# An antibody Fv against coenzyme F420H(2) oxidase

The target, coenzyme F420H(2) oxidase (FprA): VTIVYDTMHYSTQKMAHEIAEGIMAEGYDVEMFFLHEDERSEIVKSILDSKAIAIGAPTINDEPYPSIGDLMYYLKGLRFERTGIKRKAVTFGSMGGKGGTPASLGKDLGEYGFDVVDTCEVYYVPDEEENKACFKLGQKLVEEAKKI

The starting Fv: VH: QVQLVQSGAEVKKPGASVKVSCKASGYTFTHYYIHWVRQAPGQGLEWMGRINPSSGSTKYAPRLQDRVTMTRDTSTSTVYMELSSLRSEDTAVYYCARVYYGSGSFDYWGQGTTVTVSS VL: DVVMTQSPLSLPVTLGQPASISCKSSQSLVYSDGNTYLNWFQQRPGQSPRRLIYKVSNRDSGVPDRFSGSGSGTDFTLKISRVEAEDVGVYYCMQGTHFPYTFGQGTRLEIK

The predicted pose of the binder on its target:
């Protein structure tokens, strides 16, 4: 399972960690990528080798963050709908206002050939209940991926 | 409690290699990038590279990329940095450091490993 | 490579007086995600470096509030409002926006 995220605040990274814990609790390996630190080619290779992905980003001024947009554009060009495998996906993110980044990313991933099974969005910093929701999101992602 | 514990001091001759270990504890090892930074005697800090322990992916400073290799062992939560073709200029204290939030934001550092290169 | 230039390189200060350290980068440190990855580290004599400030102005846990960071773009400042004896050491700025990551030369803070 591949997790890719960008963050303006620590909150999105914390969500990525909780999703990863949920995946690992089901006995599966996770490769995690922070967009600033990792090369896009390494990220795409990991996605191509995975049945399931999680993509997260914060919302700025009610819009998705530009760096994640570059990755999404690249994924669009790879035409995942032609692989014959409908990979599972979740989206996640933190917000300081209106939000909506996870839903927007989910819509785009669906158009690119992914089966988006759920989203998770929190206000600022995830509380205890929101951390549990992210953990369960990771478990759900694996459960759905097993159906492939 | 987060800890990064490094292997002991090394004395090497020019042309040899050194492999320094950094064992992580107190957190989920694969969640955090590990960077290596060195400090020659009386000098400042030099970034050497980093490893993504979840994937094993590495990125090295261009001046060192031909001589440095970073690896990890997830079963022991340990990162390794190997520097080959050692020169006297490689005499330094070598640190591993964890990145929690953002690039270069090293929140925990190892205790340092002194590597001395002398004939 | 992005050059990080600190000034002064040596900073003798009287106890209880303020101190200010400048760090200038050869390129903007604003990354495409909107973050500015400018960090400050303290290295006390004989110790590993310790993070003080991340992302320009965010003070790390356990760092006294007499330390503050400010700046934007290419010009950054670390201030100590009232220097105490335990503040002796070398201070480094560091950028994580551009590959490869680079440090300033260091500023040695000493008590007069």
């Amino acid at each position: 399972v591949t997790i890719v995220y960008d963050t303006m605040h620590y909150s999105t990274q914390k969500m990525a960690h909780e999703i990863a814990e949920g995946i690992m609790a089901e006995g599966y390996d996770v490769e995690m990528f922070f967009l600033h630190e990792d090369e896009r080619s390494e990220i795409v290779k990991s996605i191509l080798d995975s049945k399931a992905i999680a993509i997260g980003a914060p919302t700025i001024n009610d819009e998705p963050y530009p760096s994640i947009g570059d990755l999404m554009y690249y994924l669009k060009g790879l035409r995942f709908e032609r692989t014959g495998i409908k990979r599972k996906a979740v989206t996640f993110g933190s917000m300081g206002g209106k939000g909506g980044t996870p839903a927007s990313l989910g819509k785009d991933l669906g158009e690119y050939g992914f089966d988006v099974v759920d989203t998770c969005e929190v206000y600022y910093v995830p509380d205890e209940e929101e951390n549990k929701a992210c953990f369960k999101l990771g478990q759900k992602l694996v459960e759905e991926a097993k159906k492939i | 409690q987060v800890q990064l514990v490094q292997s002991g001091a090394e004395v090497k001759k020019p042309g040899a290699s050194v492999k320094v270990s950094c064992k992580a504890s107190g957190y989920t090892f694969t969640h955090y990038y590990i960077h290596w930074v060195r400090q020659a005697p009386g000098q400042g800090l030099e970034w050497m590279g980093r490893i993504n322990p979840s994937s094993g992916s590495t990125k090295y400073a261009p001046r060192l990329q031909d001589r440095v290799t970073m690896t990890r062992d997830t079963s022991t939560s340990t990162v390794y940095m190997e520097l080959s073709s050692l020169r006297s200029e490689d005499t330094a204290v070598y640190y591993c450091a964890r990145v929690y939030y953002g690039s270069g934001s090293f929140d925990y550092w190892g205790q340092g490993t002194t590597v001395t290169v002398s004939s | 490579d992005v050059v990080m230039t600190q000034s002064p390189l040596s900073l003798p200060v009287t106890l209880g007086q303020p101190a200010s350290i400048s760090c200038k980068s050869s390129q903007s440190l604003v990354y495409s995600d909107g973050n500015t990855y400018l960090n400050w580290f303290q290295q006390r004599p004989g110790q590993s470096p310790r993070r003080l400030i991340y992302k320009v102005s965010n003070r790390d846990s356990g760092v006294p509030d007499r330390f503050s960071g400010s700046g934007s773009g290419t010009d950054f400042t670390l201030k100590i409002s009232r220097v105490e004896a335990e503040d002796v050491g070398v201070y480094y700025c560091m950028q994580g926006t551009h590959f490869p990551y680079t440090f300033g030369q260091g500023t040695r803070l000493e008590i007069k």

The target site includes a loop at T7–H9, a helix bearing Y10, Q13, H17 and E21, and a strand at V30–F34 leading into H36 and the acidic E37, D38 and E39. Target D6, I60 and Y65 lie toward the light chain.

All structures and binding changes here are computed predictions, not measurements. Numbering is sequential along each chain.

## The strand and its flanks

Design 1 combines heavy-chain S54P/Y101V with light-chain D33Y/G34V. Heavy-chain S54 hydrogen-bonds to the target M32 backbone, and Y101 rests against target H9 and Y10. Light-chain D33 sits near the like-charged target D6, and G34 grazes target Y65. Owing to these substitutions, the modelled complex weakens greatly, and the start remains the running best. No reliable binding geometry emerges. Proline and valine remove hydrogen-bonding groups, which may matter, but no substitution can be singled out.

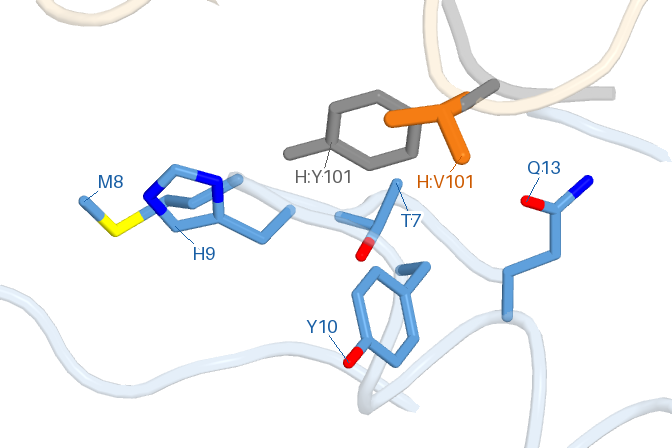
Heavy-chain Y101V, with the old side chain gray, the new one orange, and target T7, M8, H9, Y10 and Q13 blue. Throughout, dashed lines are the polar contacts of just the one model drawn; the text follows the consensus of the predictions, so the two can differ.

Design 2 makes heavy-chain H31Y/N52R/S55K and light-chain Y31T/Y101E. Heavy-chain H31 contacts target H17, E21 and M32, N52 bonds to target M32 and D38, and S55 lies against target E31 and F33. The light-chain tyrosines hydrogen-bond to target H36 and E37. Predicted outcome: a large loss of affinity, so the set is dropped. The Fv cannot be placed with confidence, plausibly because several fitted polar contacts are disturbed together.

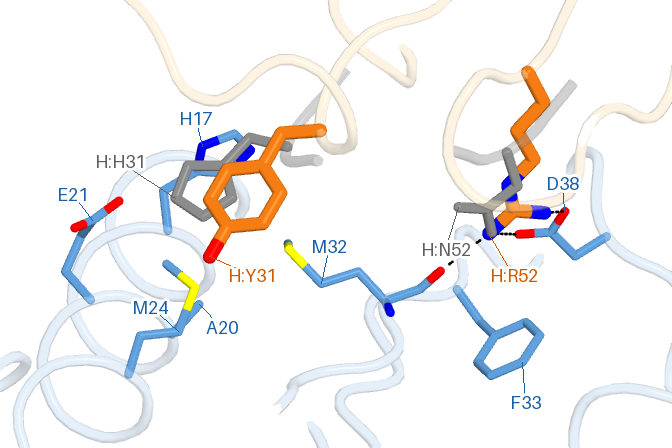
Heavy-chain H31Y/N52R with target H17, E21, M32, F33 and D38.

## CDR-H3 and the neighbouring light-chain loops

Design 3 rewrites CDR-H3 with heavy-chain Y100S/G102Y/S103G/G104S/S105Y. Y100 engages target Y10 and Q13, and S103 bonds to target H36 and E37. The glycines skim target F34 and E37, while S105 has no lasting contact. The variant is predicted to bind slightly more strongly than the running best, and replaces it.

Heavy-chain Y102 now leans on target H9, and S100 keeps the backbone bond to target Q13, while positions 103–105 stand free. Light-chain D33 leaves target D6, though light-chain N35 and Y37 lose contacts. New packing and reduced repulsion may just outweigh the losses.

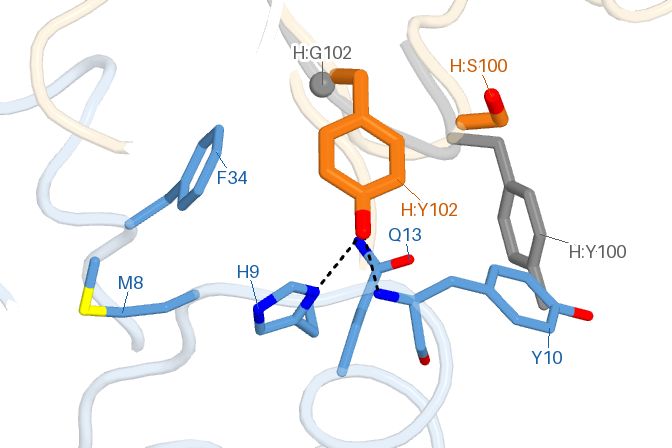
Heavy-chain Y100S/G102Y with target M8, H9, Y10, Q13 and F34.

Design 4 pairs heavy-chain S100Y with light-chain D33Y. The serine bonds through its backbone to target Q13, and the aspartate now rests on target H36. With this pair, the modelled complex stays about as stable as before, and neither is kept. Light-chain Y33 reaches target M8, I60, Y65 and P66, and the Q13 bond persists. Heavy-chain S54 gains a bond to target V30, while S57 loses one to target E42. The contacts do not explain why the added packing brings no gain.

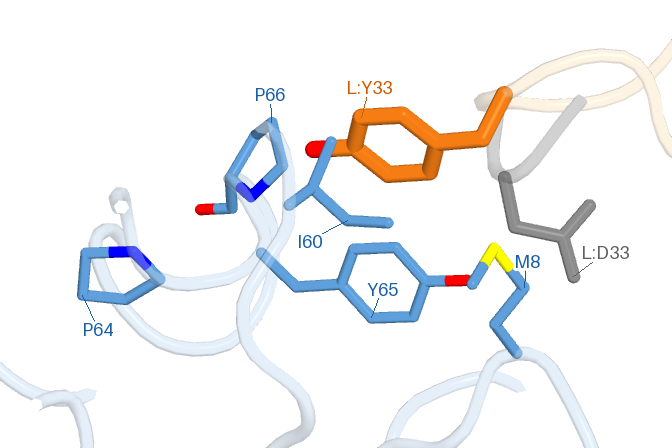
Light-chain D33Y, with the old binder laid onto the new pose, beside target M8, I60, Y65 and P66.

Design 5 makes heavy-chain S100Y/G103D and light-chain D33Y. The serine and aspartate meet target Q13 and H36 respectively, and the glycine has no steady partner. Predicted outcome: a large loss of affinity, leaving the running best in place. No dependable pose is found. Only G103D distinguishes this from design 4, so it is implicated in this background. Serine here bonded to target E37, which suggests that aspartate meets a repelling charge.

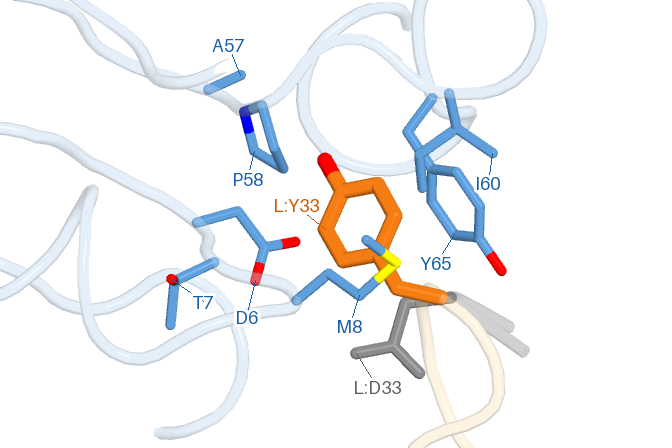
Light-chain D33Y with target D6, T7, M8, I60 and Y65.

Design 6 makes light-chain K55E, reversing a charge that now has no stable target contact. The variant is expected to bind about as strongly as the running best and is not retained. The glutamate also finds no partner, which probably explains the indifference, although some contacts shift elsewhere.

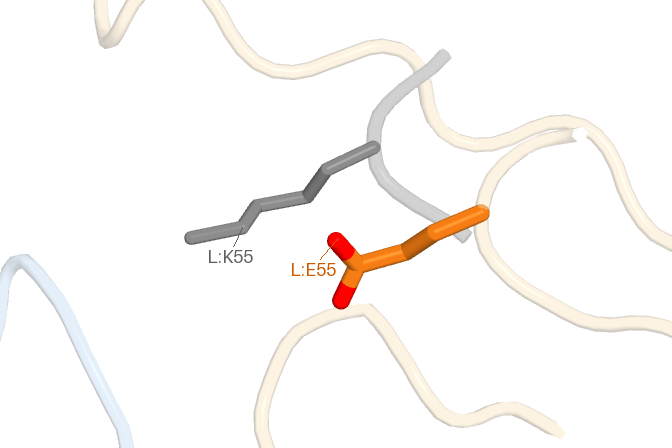
Light-chain K55E, with no target residue close enough to draw.

Design 7 makes heavy-chain V99G/S100Y/Y105G. Of the old residues, only S100 holds the target, at Q13. Owing to these substitutions, the predicted complex weakens sharply, and they are discarded. Its geometry is uncertain. Glycines at both ends of CDR-H3 may leave the loop too flexible, though their effect is not isolated.

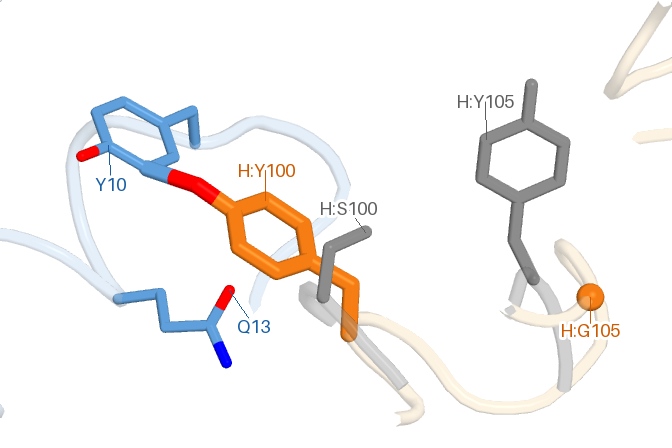
Heavy-chain S100Y/Y105G with target Y10 and Q13.

## Around target H36 and E37

Design 8 joins heavy-chain Y102W to light-chain R59L. The tyrosine lies against target H9, while the arginine has no regular target contact. Predicted outcome: a slight gain of affinity, making this the running best. Heavy-chain W102 spreads across target T7, M8, F34 and H36, with hydrogen bonds to the T7 backbone and Q13. Light-chain L59 stays out of contact. The larger ring is therefore the likelier contributor, although the two changes come together.

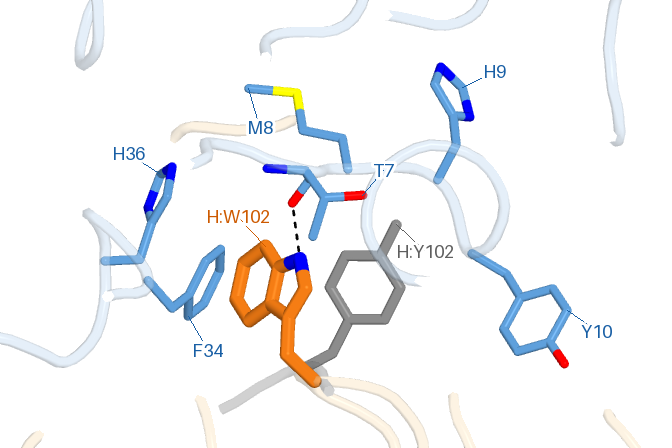
Heavy-chain Y102W with target T7, M8, H9, Y10, F34 and H36.

Design 9 makes heavy-chain Y105G and light-chain L59R. In the running best, the tyrosine hydrogen-bonds to target E37, and the leucine has no target partner. The variant is predicted to bind slightly less strongly and is set aside. The E37 bond disappears, as do contacts from heavy-chain Y33, S100 and W102 to target F34, Q13 and T7 respectively. Removing the ring may unsettle its neighbours in this setting, but the light-chain reversion could also contribute.

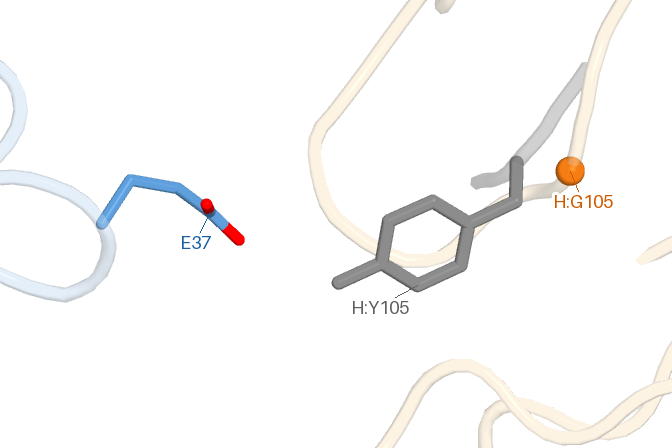
Heavy-chain Y105G with target E37.

Design 10 combines heavy-chain V99M/Y105A with light-chain D33Y/K55E/F99R. Among the old residues, only heavy-chain Y105 has a persistent contact, its bond to target E37. Owing to this set, the modelled complex strengthens, and the design becomes the running best.

Light-chain R99 forms a salt bridge with target E37. Light-chain Y33 hydrogen-bonds to target D6, H36 and S67 and lies against I60 and Y65, a mixed surface suited to a ring with a hydroxyl. Heavy-chain M99 only brushes target E37, and the other new residues stay clear. The arginine and tyrosine probably account for the gain, but neither is isolated, and D33Y brought no net benefit in design 4.

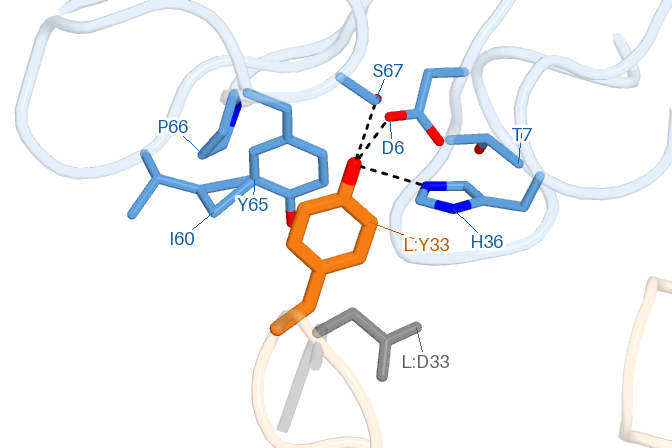
Light-chain D33Y with target D6, H36, I60, Y65 and S67.

## The base of CDR-H3 and the edge of CDR-H2

Design 11 makes heavy-chain M99V, replacing the methionine that grazes target E37. Predicted outcome: essentially no change in affinity, so methionine stays. Valine has no lasting target contact. Light-chain S32 and Y33 gain packing on target Y65 and P66, while bonds to target D6 and H17 are lost. The methionine's faint contact appears dispensable.

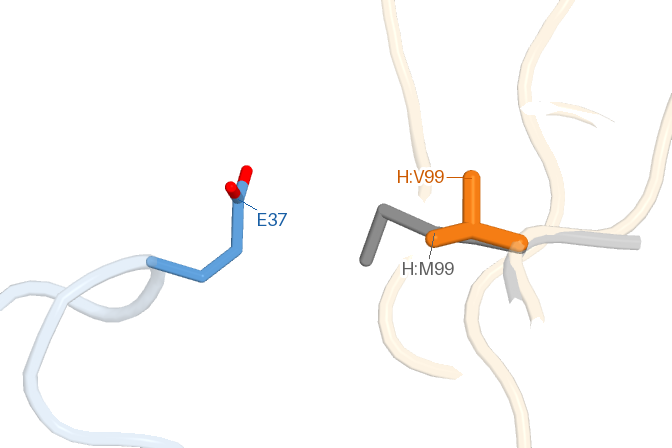
Heavy-chain M99V with target E37.

Design 12 makes heavy-chain S55K/M99V/A105G. S55 rests on target F33, M99 skims target E37, and A105 has no target partner. The variant is predicted to bind far less strongly than the running best and is dropped. Heavy-chain K55 keeps the F33 contact and adds a salt bridge to target E31. However, heavy-chain Y101 loses contacts with target T7 and M8, and light-chain Y33 loses its packing on target H36. The long lysine may shift the Fv, or the paired CDR-H3 changes may loosen that loop.

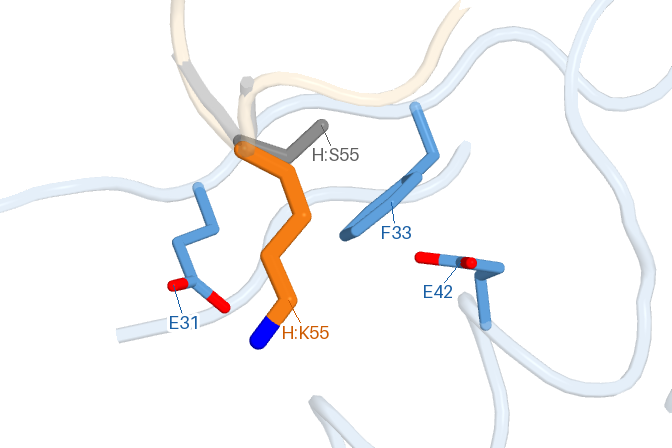
Heavy-chain S55K with target E31, F33 and E42.

Design 13 makes heavy-chain A105G alone, where alanine does not engage the target. With this substitution, the modelled complex holds about as before, and alanine is retained. Glycine likewise makes no contact, while heavy-chain H31 gains packing on target E21. Since M99V and A105G are each tolerated, the loss in design 12 probably reflects S55K or the combination.

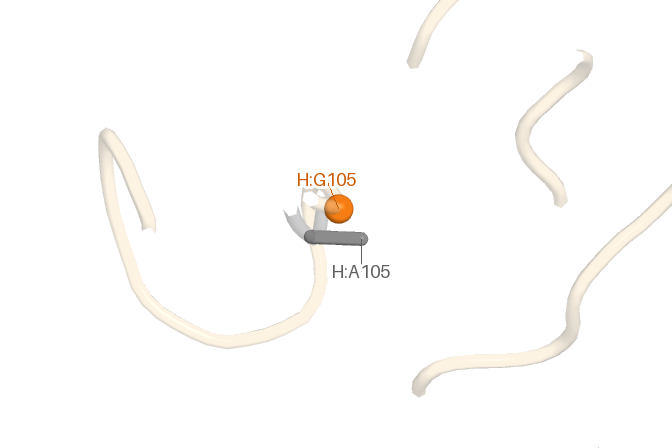
Heavy-chain A105G, with no target residue near enough to show.

Design 14 makes heavy-chain S100G/A105G. The serine lightly touches target Y10 and Q13, and the alanine stands clear. Predicted outcome: a slight loss of affinity, so the pair is not kept. Heavy-chain G100 retains only a faint contact with target Q13. As A105G alone is neutral, the additional glycine is the likely cause, perhaps through extra loop flexibility.

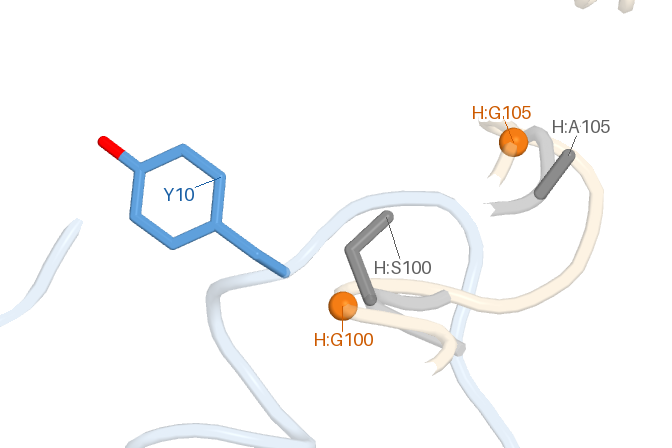
Heavy-chain S100G/A105G with target Y10.

## The whole interface

Design 10 is the overall best. It carries heavy-chain V99M/Y100S/G102W/S103G/G104S/S105A and light-chain D33Y/K55E/R59L/F99R. Its predicted binding is far better than that of the start, with moderate confidence in the interface.

Its sequence: VH: QVQLVQSGAEVKKPGASVKVSCKASGYTFTHYYIHWVRQAPGQGLEWMGRINPSSGSTKYAPRLQDRVTMTRDTSTSTVYMELSSLRSEDTAVYYCARMSYWGSAFDYWGQGTTVTVSS VL: DVVMTQSPLSLPVTLGQPASISCKSSQSLVYSYGNTYLNWFQQRPGQSPRRLIYEVSNLDSGVPDRFSGSGSGTDFTLKISRVEAEDVGVYYCMQGTHRPYTFGQGTRLEIK

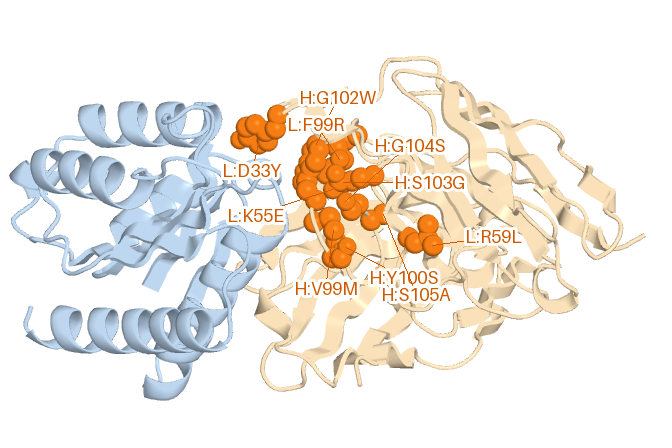
The final complex, with the target pale blue, the binder pale orange, and side chains that differ from the start as orange spheres.

The predictions favor positive charges and hydrogen-bond donors around target E37–E39, supplied by heavy-chain Y33, R50, N52 and K59 and light-chain R99. They favor keeping heavy-chain T28, H31 and Y32 against the target helix at H17 and E21, and small polar residues at heavy-chain 54 and 55 beside the strand.

Elsewhere they favor aromatic side chains that can also hydrogen-bond. Heavy-chain Y101 covers target T7, M8 and Y10, and heavy-chain W102 settles against target F34 and E37 in the final model. Light-chain Y31 and Y33 meet target H36, with Y33 extending to target I60 and Y65.

Heavy-chain 99 accepts valine or methionine, and 105 accepts alanine or glycine, when changed singly. The predictions disfavor aspartate at heavy-chain 103 and, less certainly, lysine at heavy-chain 55, paired new glycines near the base of CDR-H3, and replacing several of these anchoring residues at once.